Student: The target is a DUF5659 domain-containing protein from a Thorarchaeota archaeon, with this sequence: MESYKTSDIVLAAYLRLSGCQIIGIEKEGRQGTFVFASVDESLIRTFGLGNATVEPVAFHGAIRQLTTSVRLVDA

The starting nanobody, numbered sequentially along its chain, is: QVQLQESGGGLVQAGGSLRLSCAASGSSGSIFIAGWYRQAPGKQRELVAHSVDEIVINYADSVKGRFTISRDNAKNTVYLQMNSLKPEDTAVYYCNADLLSLTEPGDDYWGQGTQVTVSS

Predicted complex (target, then binder):
Amino acid sequence: MESYKTSDIVLAAYLRLSGCQIIGIEKEGRQGTFVFASVDESLIRTFGLGNATVEPVAFHGAIRQLTTSVRLVDA
Amino acid sequence: QVQLQESGGGLVQAGGSLRLSCAASGSSGSIFIAGWYRQAPGKQRELVAHSVDEIVINYADSVKGRFTISRDNAKNTVYLQMNSLKPEDTAVYYCNADLLSLTEPGDDYWGQGTQVTVSS
């Protein structure tokens, strides 16, 4: 099983709201990289084509939660 | 209305074990960030453990190797397994959780606390 990594918090929030599970957070300085267990390639393609949609309030919450999770790694 | 309810506290002899539970109810959201904190009389609330999704992020140095945070996502419940308990672990233990929702903003919630007392 191959994991998927991204440091793009916008993509990470989209993936999490689409049901992908985080299995690791790697931190280098203040930059966080989110490691997902597996990601359907169609999600990546949809995002890259500019066709991804999210509910705006849920998306804001996911961004906040992901930002918080990176901060907790240094705690 | 979202509620976090702790259970599993009580009186235990030094060297004993307890398992705390924290169940989230009243929301379709799932636990994303979860943590356990404790507060002894006359002291500030301190972190015991944090997790994000399936990852354990941190344990306080004083509990490493003795306490284990875990979760059961099907039950929307977080656990703290406490082994080799010491009198200095005596405190009120609080659950904290940040819930992820697809239809409303995620938010930060706290339980009311459960007393753990460890006798020597």

Tutor: All structures and binding effects here are computed, and it would take experiments to confirm them.

Student: The first trial is D98→G in the binder's CDR3. The aspartate forms a salt bridge with target R64, and both packs against and hydrogen-bonds to target Q65. How does the replacement change affinity?

Tutor: It probably raises it greatly, so this design becomes the parent for further trials. G98 only grazes Q65, but the backbones of binder I33 and G106 gain hydrogen bonds to that residue, and binder H50 gains one to target S69. Removing the side chain may let the binder settle against the target's helix, outweighing the lost salt bridge.

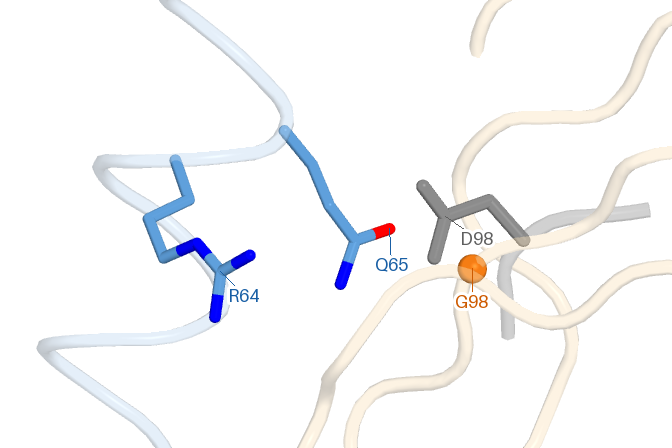
D98→G beside target R64 and Q65, with the old side chain gray, the new residue orange and the target's residues blue. Here and below, any dashes link polar atoms that lie close in one sampled model; only those that persist from model to model count as bonds in the text.

Student: In CDR3, the G106 backbone hydrogen-bonds to target Q65, and D107 pairs with target R64. Does G106→W + D107→S improve complementarity?

Tutor: No, predicted binding worsens, and the parent stays. The tryptophan lies against target V57 and G61, but the hydrogen bond and salt bridge are gone. The new packing apparently cannot repay those losses, though neither replacement can be blamed alone.

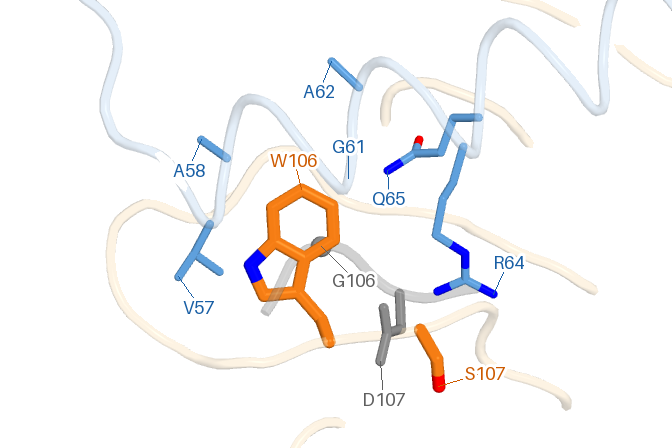
G106→W + D107→S near target V57, G61, R64 and Q65, with the old binder laid onto the new pose.

Student: Binder E104 only brushes target V57. Does E104→V make the binder stickier?

Tutor: No, it is predicted to be about equally sticky, and E104 stays. Valine is just as marginal a neighbor of V57, so its hydrophobic surface probably has little to bury against.

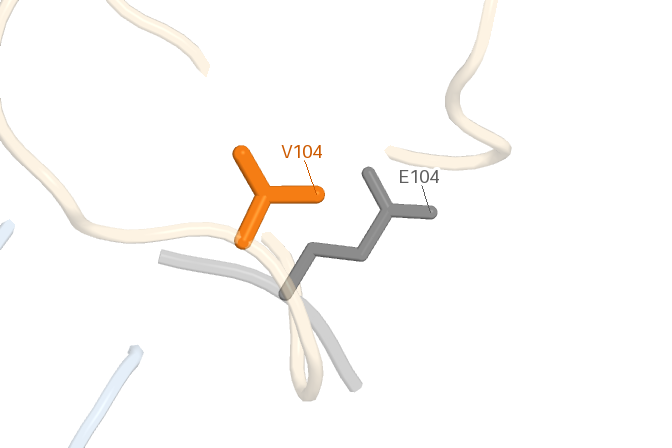
E104→V, with no target residue near enough to be drawn.

Student: In CDR1, I33 rests on target Q65 and hydrogen-bonds to it through the backbone. What does I33→L do to affinity?

Tutor: Predicted affinity falls sharply, so isoleucine stays. Leucine contacts target T68 and S69 instead of Q65, and binder H50 loses its hydrogen bond and packing with S69. The two side chains are the same size, so the different branching probably makes leucine intrude where H50 meets the helix.

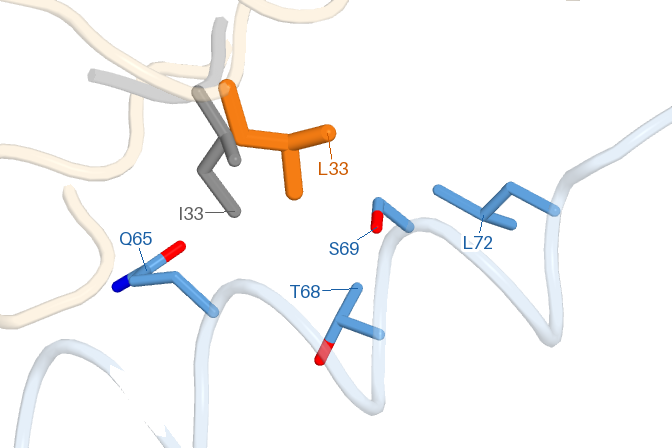
I33→L among target Q65, T68, S69 and L72.

Student: Binder L99, in CDR3, also makes a backbone hydrogen bond to target Q65. Does L99→N give a better fit?

Tutor: No, modelled binding is about unchanged, and the parent is kept. Asparagine preserves that bond, while some other contacts come and go. A contact made by the backbone may depend little on the side chain.

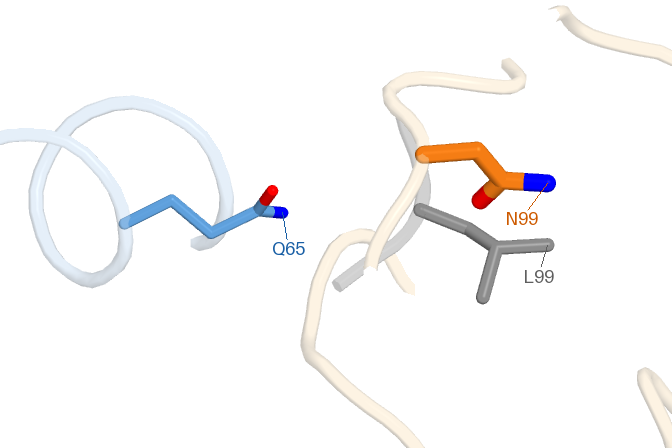
L99→N beside target Q65.

Student: Binder G98 grazes target Q65, and the G106 backbone bonds to it. Is the binder stickier with G98→A + G106→S?

Tutor: No, it is predicted to be less sticky, so both glycines remain. Alanine presses on Q65, while serine meets target G61 and makes a backbone hydrogen bond to target R64. The pose shifts, and binder I33 and H50 lose their hydrogen bonds. Even small additions may crowd the helix, but this pair does not show which one matters.

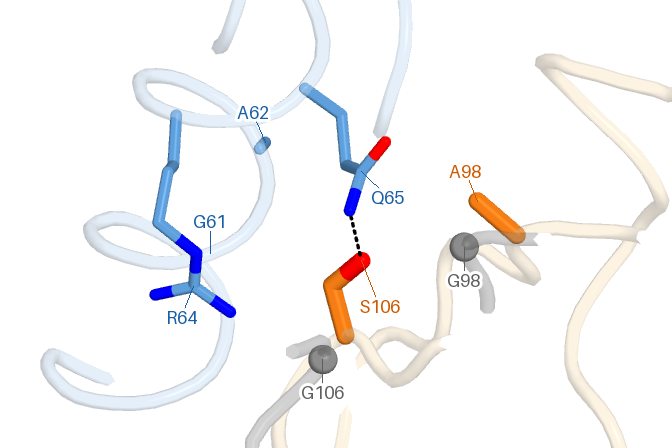
G98→A + G106→S near target G61, A62, R64 and Q65.

Student: In CDR2, I55 lies on target I23 and G24, and N58 hydrogen-bonds to the backbone of target L72. How does I55→F + N58→R affect affinity?

Tutor: It probably lowers it, and the pair is dropped. Phenylalanine extends along the target strand to I25, but arginine loses the bond to L72. Binder I57 also loses contact with I25, and binder H50 with target S69. The ring may displace its neighbor, or arginine may be too long for the backbone bond; the effects are not separated.

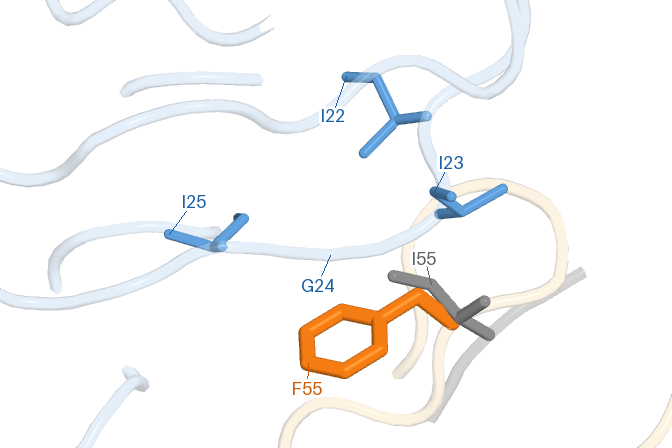
I55→F beside target I22, I23, G24 and I25.

Student: Binder S101, in CDR3, has only glancing contact with target E55 and A58. Does S101→T improve complementarity?

Tutor: No, computed binding stays about level, and serine is retained. Threonine just reaches A58, so its extra methyl group probably finds little to fill.

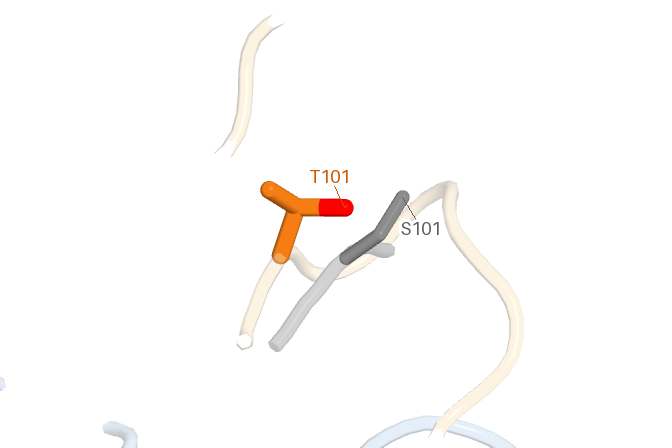
S101→T, with no target residue close enough to show.

Student: Further along CDR3, L102 sits against target E55, and P105 skims target V57. Does L102→P + P105→E make the binder stickier?

Tutor: Yes, it is predicted to be stickier, and this becomes the parent. P102 hardly meets E55, and E105 hardly meets V57, so the contacts do not explain the gain. Proline restricts the backbone, and relocating it might favor a useful loop shape, but neither replacement earns the credit alone.

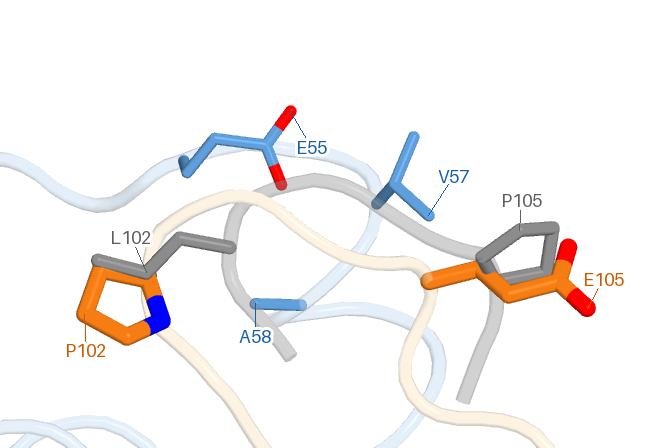
L102→P + P105→E near target E55, V57 and A58.

Student: In CDR2, D53 lies against target R16, forms a salt bridge with it and hydrogen-bonds to the backbone of target I22. Binder G106 has its backbone bond to target Q65. How does D53→M + G106→L change affinity?

Tutor: It is expected to lower it greatly, so the parent stands. No reliable bound arrangement emerges, leaving the new contacts unknown. Methionine cannot supply aspartate's charge, and leucine adds bulk where there was none; either could contribute.

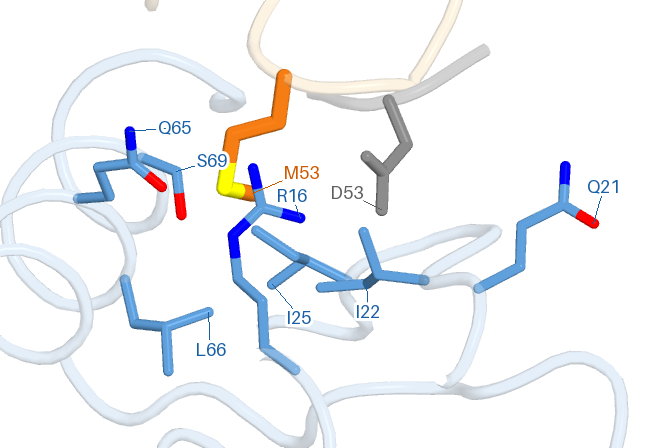
D53→M with nearby target residues including R16, Q21 and I22.

Student: F32, in CDR1, nestles among target R16, I22, Q65 and L66. Does F32→L improve the fit?

Tutor: No, predicted binding is much the same, and F32 stays. Leucine keeps those contacts except I22, and binder I33 picks up target T68. A smaller hydrophobic side chain seems sufficient here, even without a ring.

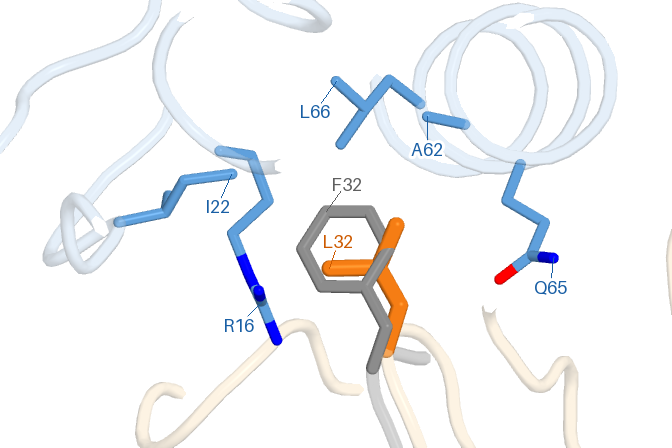
F32→L among target R16, I22, A62, Q65 and L66.

Student: In this parent, binder S101 just brushes target A58. Does S101→L add stickiness?

Tutor: No, the binder should be about equally sticky by prediction, and the parent is unchanged. Leucine only skims target L17 and A58. Binder P102 gains packing on target V57 and A58 while binder L100 loses target A62, so small adjustments may cancel.

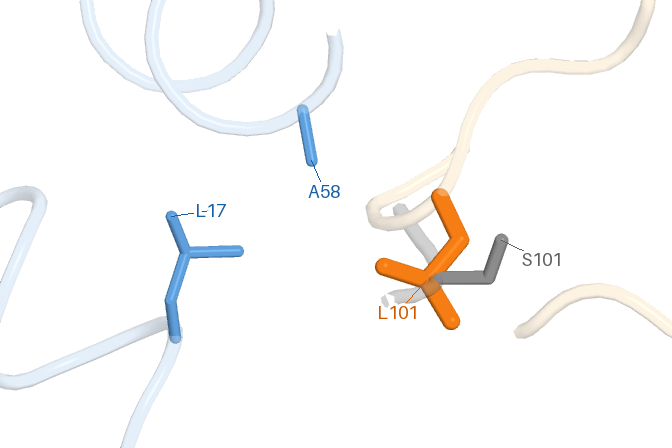
S101→L near target L17 and A58.

Student: Binder D53 still engages target R16 and the I22 backbone. What does D53→P alone do to affinity?

Tutor: Computed affinity drops steeply, and aspartate stays. There is no dependable pose to read contacts from. Proline can supply neither the salt bridge nor the side-chain hydrogen bond, and it may also distort CDR2.

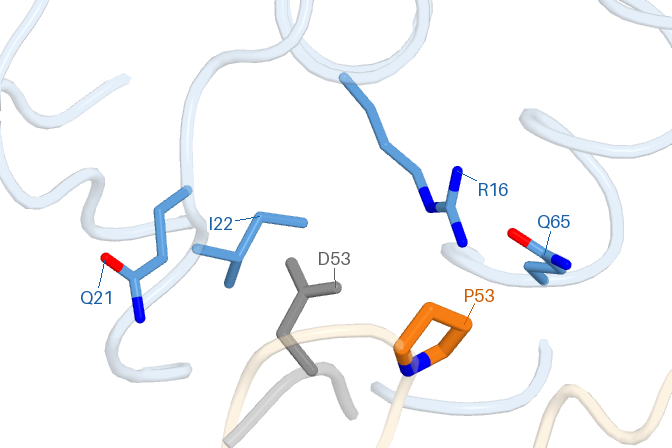
D53→P near target R16, Q21, I22 and Q65.

Student: Binder G98 makes only faint contact with target Q65. Does G98→L improve complementarity?

Tutor: No, predicted binding is far worse, so glycine remains. The binder cannot be placed on the target with confidence. A plausible reading is that there is no room for leucine beside Q65.

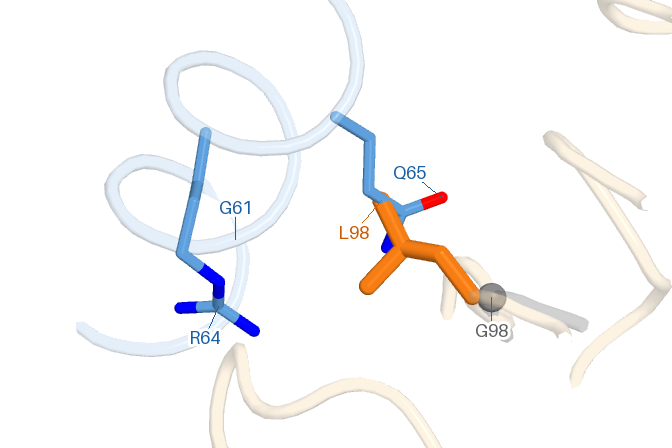
G98→L near target G61, R64 and Q65, with the variant laid onto the earlier design's pose.

Student: D108, in CDR3, forms a salt bridge with target R64. Does D108→S make the binder stickier?

Tutor: Yes, it is modelled as stickier and becomes the parent. Serine has no steady target contact. Binder I33 gains packing on target T68, while binder D53 keeps its salt bridge to target R16 but loses its packing there and its bond to target I22. These contacts do not readily explain the gain. Since binder D107 also pairs with R64, perhaps a second buried carboxylate costs more in lost hydration than it returns.

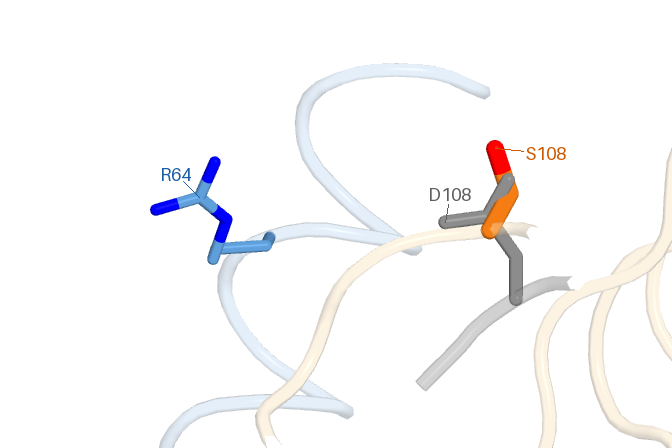
D108→S beside target R64.

Student: Binder S101 now lies at the fringe of target E55, V57 and A58. How does S101→R change affinity?

Tutor: It probably lowers it, and serine stays. Despite the nearby acidic E55, arginine finds no stable partner. Binder L100 loses contact with target A62, and binder P102 with E55, suggesting that this long, charged side chain unsettles a loop that tolerates threonine and leucine.

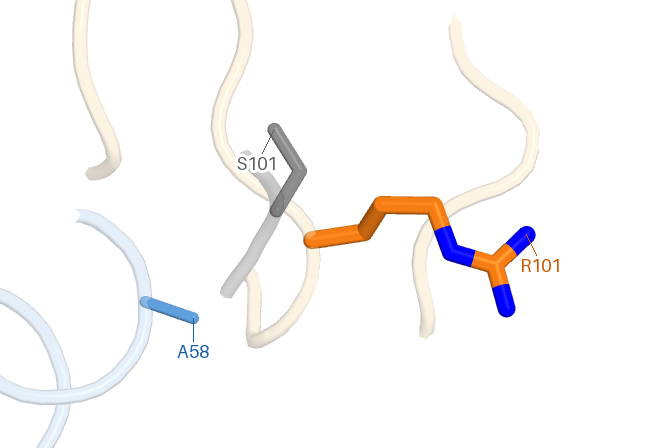
S101→R near target A58.

Student: Back at binder G98, which scarcely meets target Q65, does G98→T make a better-fitting interface?

Tutor: No, computed binding worsens greatly, and the parent is kept. Threonine packs against Q65 and hydrogen-bonds to it, but binder H50 loses its hold on target S69, and binder I57 on target I25. Like the original aspartate, it may make local contacts while keeping the rest of the binder from seating.

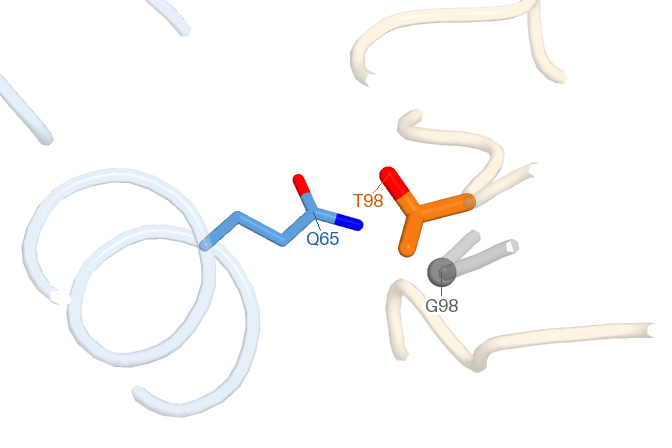
G98→T beside target Q65.

Student: And does G98→Y, at that same light contact with target Q65, make the binder stickier?

Tutor: No, it is predicted to be far less sticky, so G98 stays. The pose shifts, and tyrosine only grazes target R64 and T68. Binder I33 loses its packing on Q65, and binder H50 again leaves target S69. The ring probably forces the binder aside.

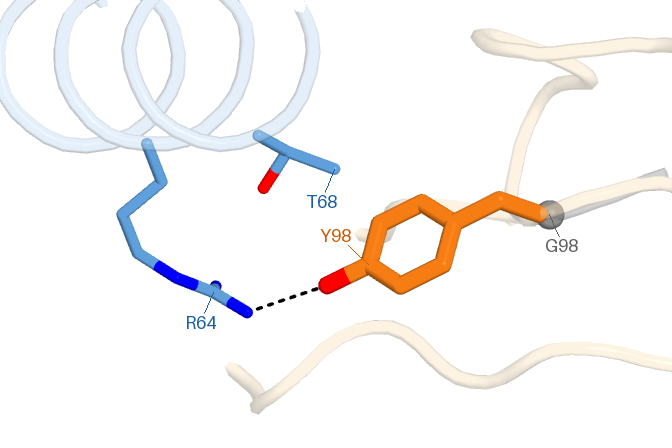
G98→Y near target R64 and T68, with the old binder laid onto the new pose.

Student: In CDR2, I57 rests against target I25 and V73. How does I57→L affect affinity?

Tutor: It probably leaves it about unchanged, and is not carried forward. Leucine keeps both contacts, reaches target S69 and adds a backbone-to-backbone hydrogen bond with target D74, while binder I33 loses target T68. This hydrophobic patch seems to accept either shape.

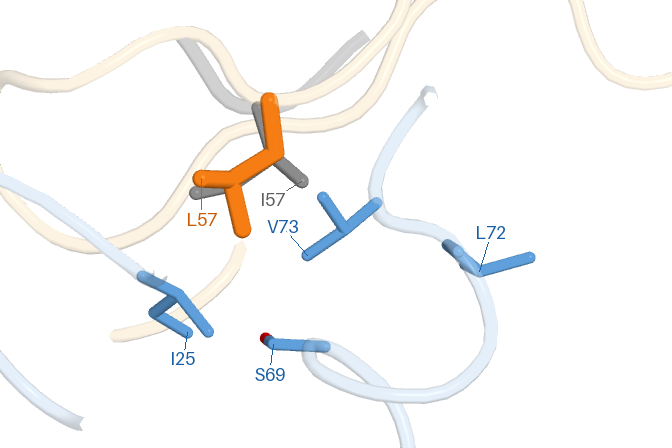
I57→L among target I25, S69, L72 and V73.

Student: Which design comes out best overall?

Tutor: The one carrying D98→G + L102→P + P105→E + D108→S, which has a confidently modelled interface and is predicted to bind far better than the start. Its sequence is: QVQLQESGGGLVQAGGSLRLSCAASGSSGSIFIAGWYRQAPGKQRELVAHSVDEIVINYADSVKGRFTISRDNAKNTVYLQMNSLKPEDTAVYYCNAGLLSPTEEGDSYWGQGTQVTVSS

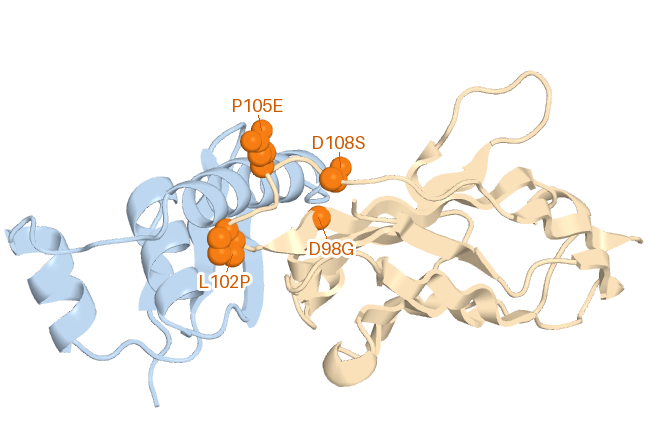
The whole final complex, with the target pale blue, the binder pale orange and the side chains that differ from the start as orange spheres.

Student: What does this target want from a binder?

Tutor: The predictions favor a binder seated closely on the target helix that carries R64, Q65 and S69. On the binder, that means glycine at 98, isoleucine at 33 against target Q65 and T68, and H50 hydrogen-bonded to target S69. Binder position 99 contributes through its backbone and accepts leucine or asparagine.

Around this center, they favor hydrophobic side chains at binder 32 and 57, where leucine serves about as well as the originals. Binder D53 and D107 supply acidic partners for target R16 and R64, and binder N58 bonds to the target L72 backbone, though the support for keeping D107, N58, I55 and G106 comes only from paired replacements. In CDR3, they also favor P102 together with E105, and serine over aspartate at 108.

They argue against a side chain at binder 98, leucine at 33, proline at 53 and arginine at 101. Above all, they disfavor gaining a local contact at the expense of the fit along the helix.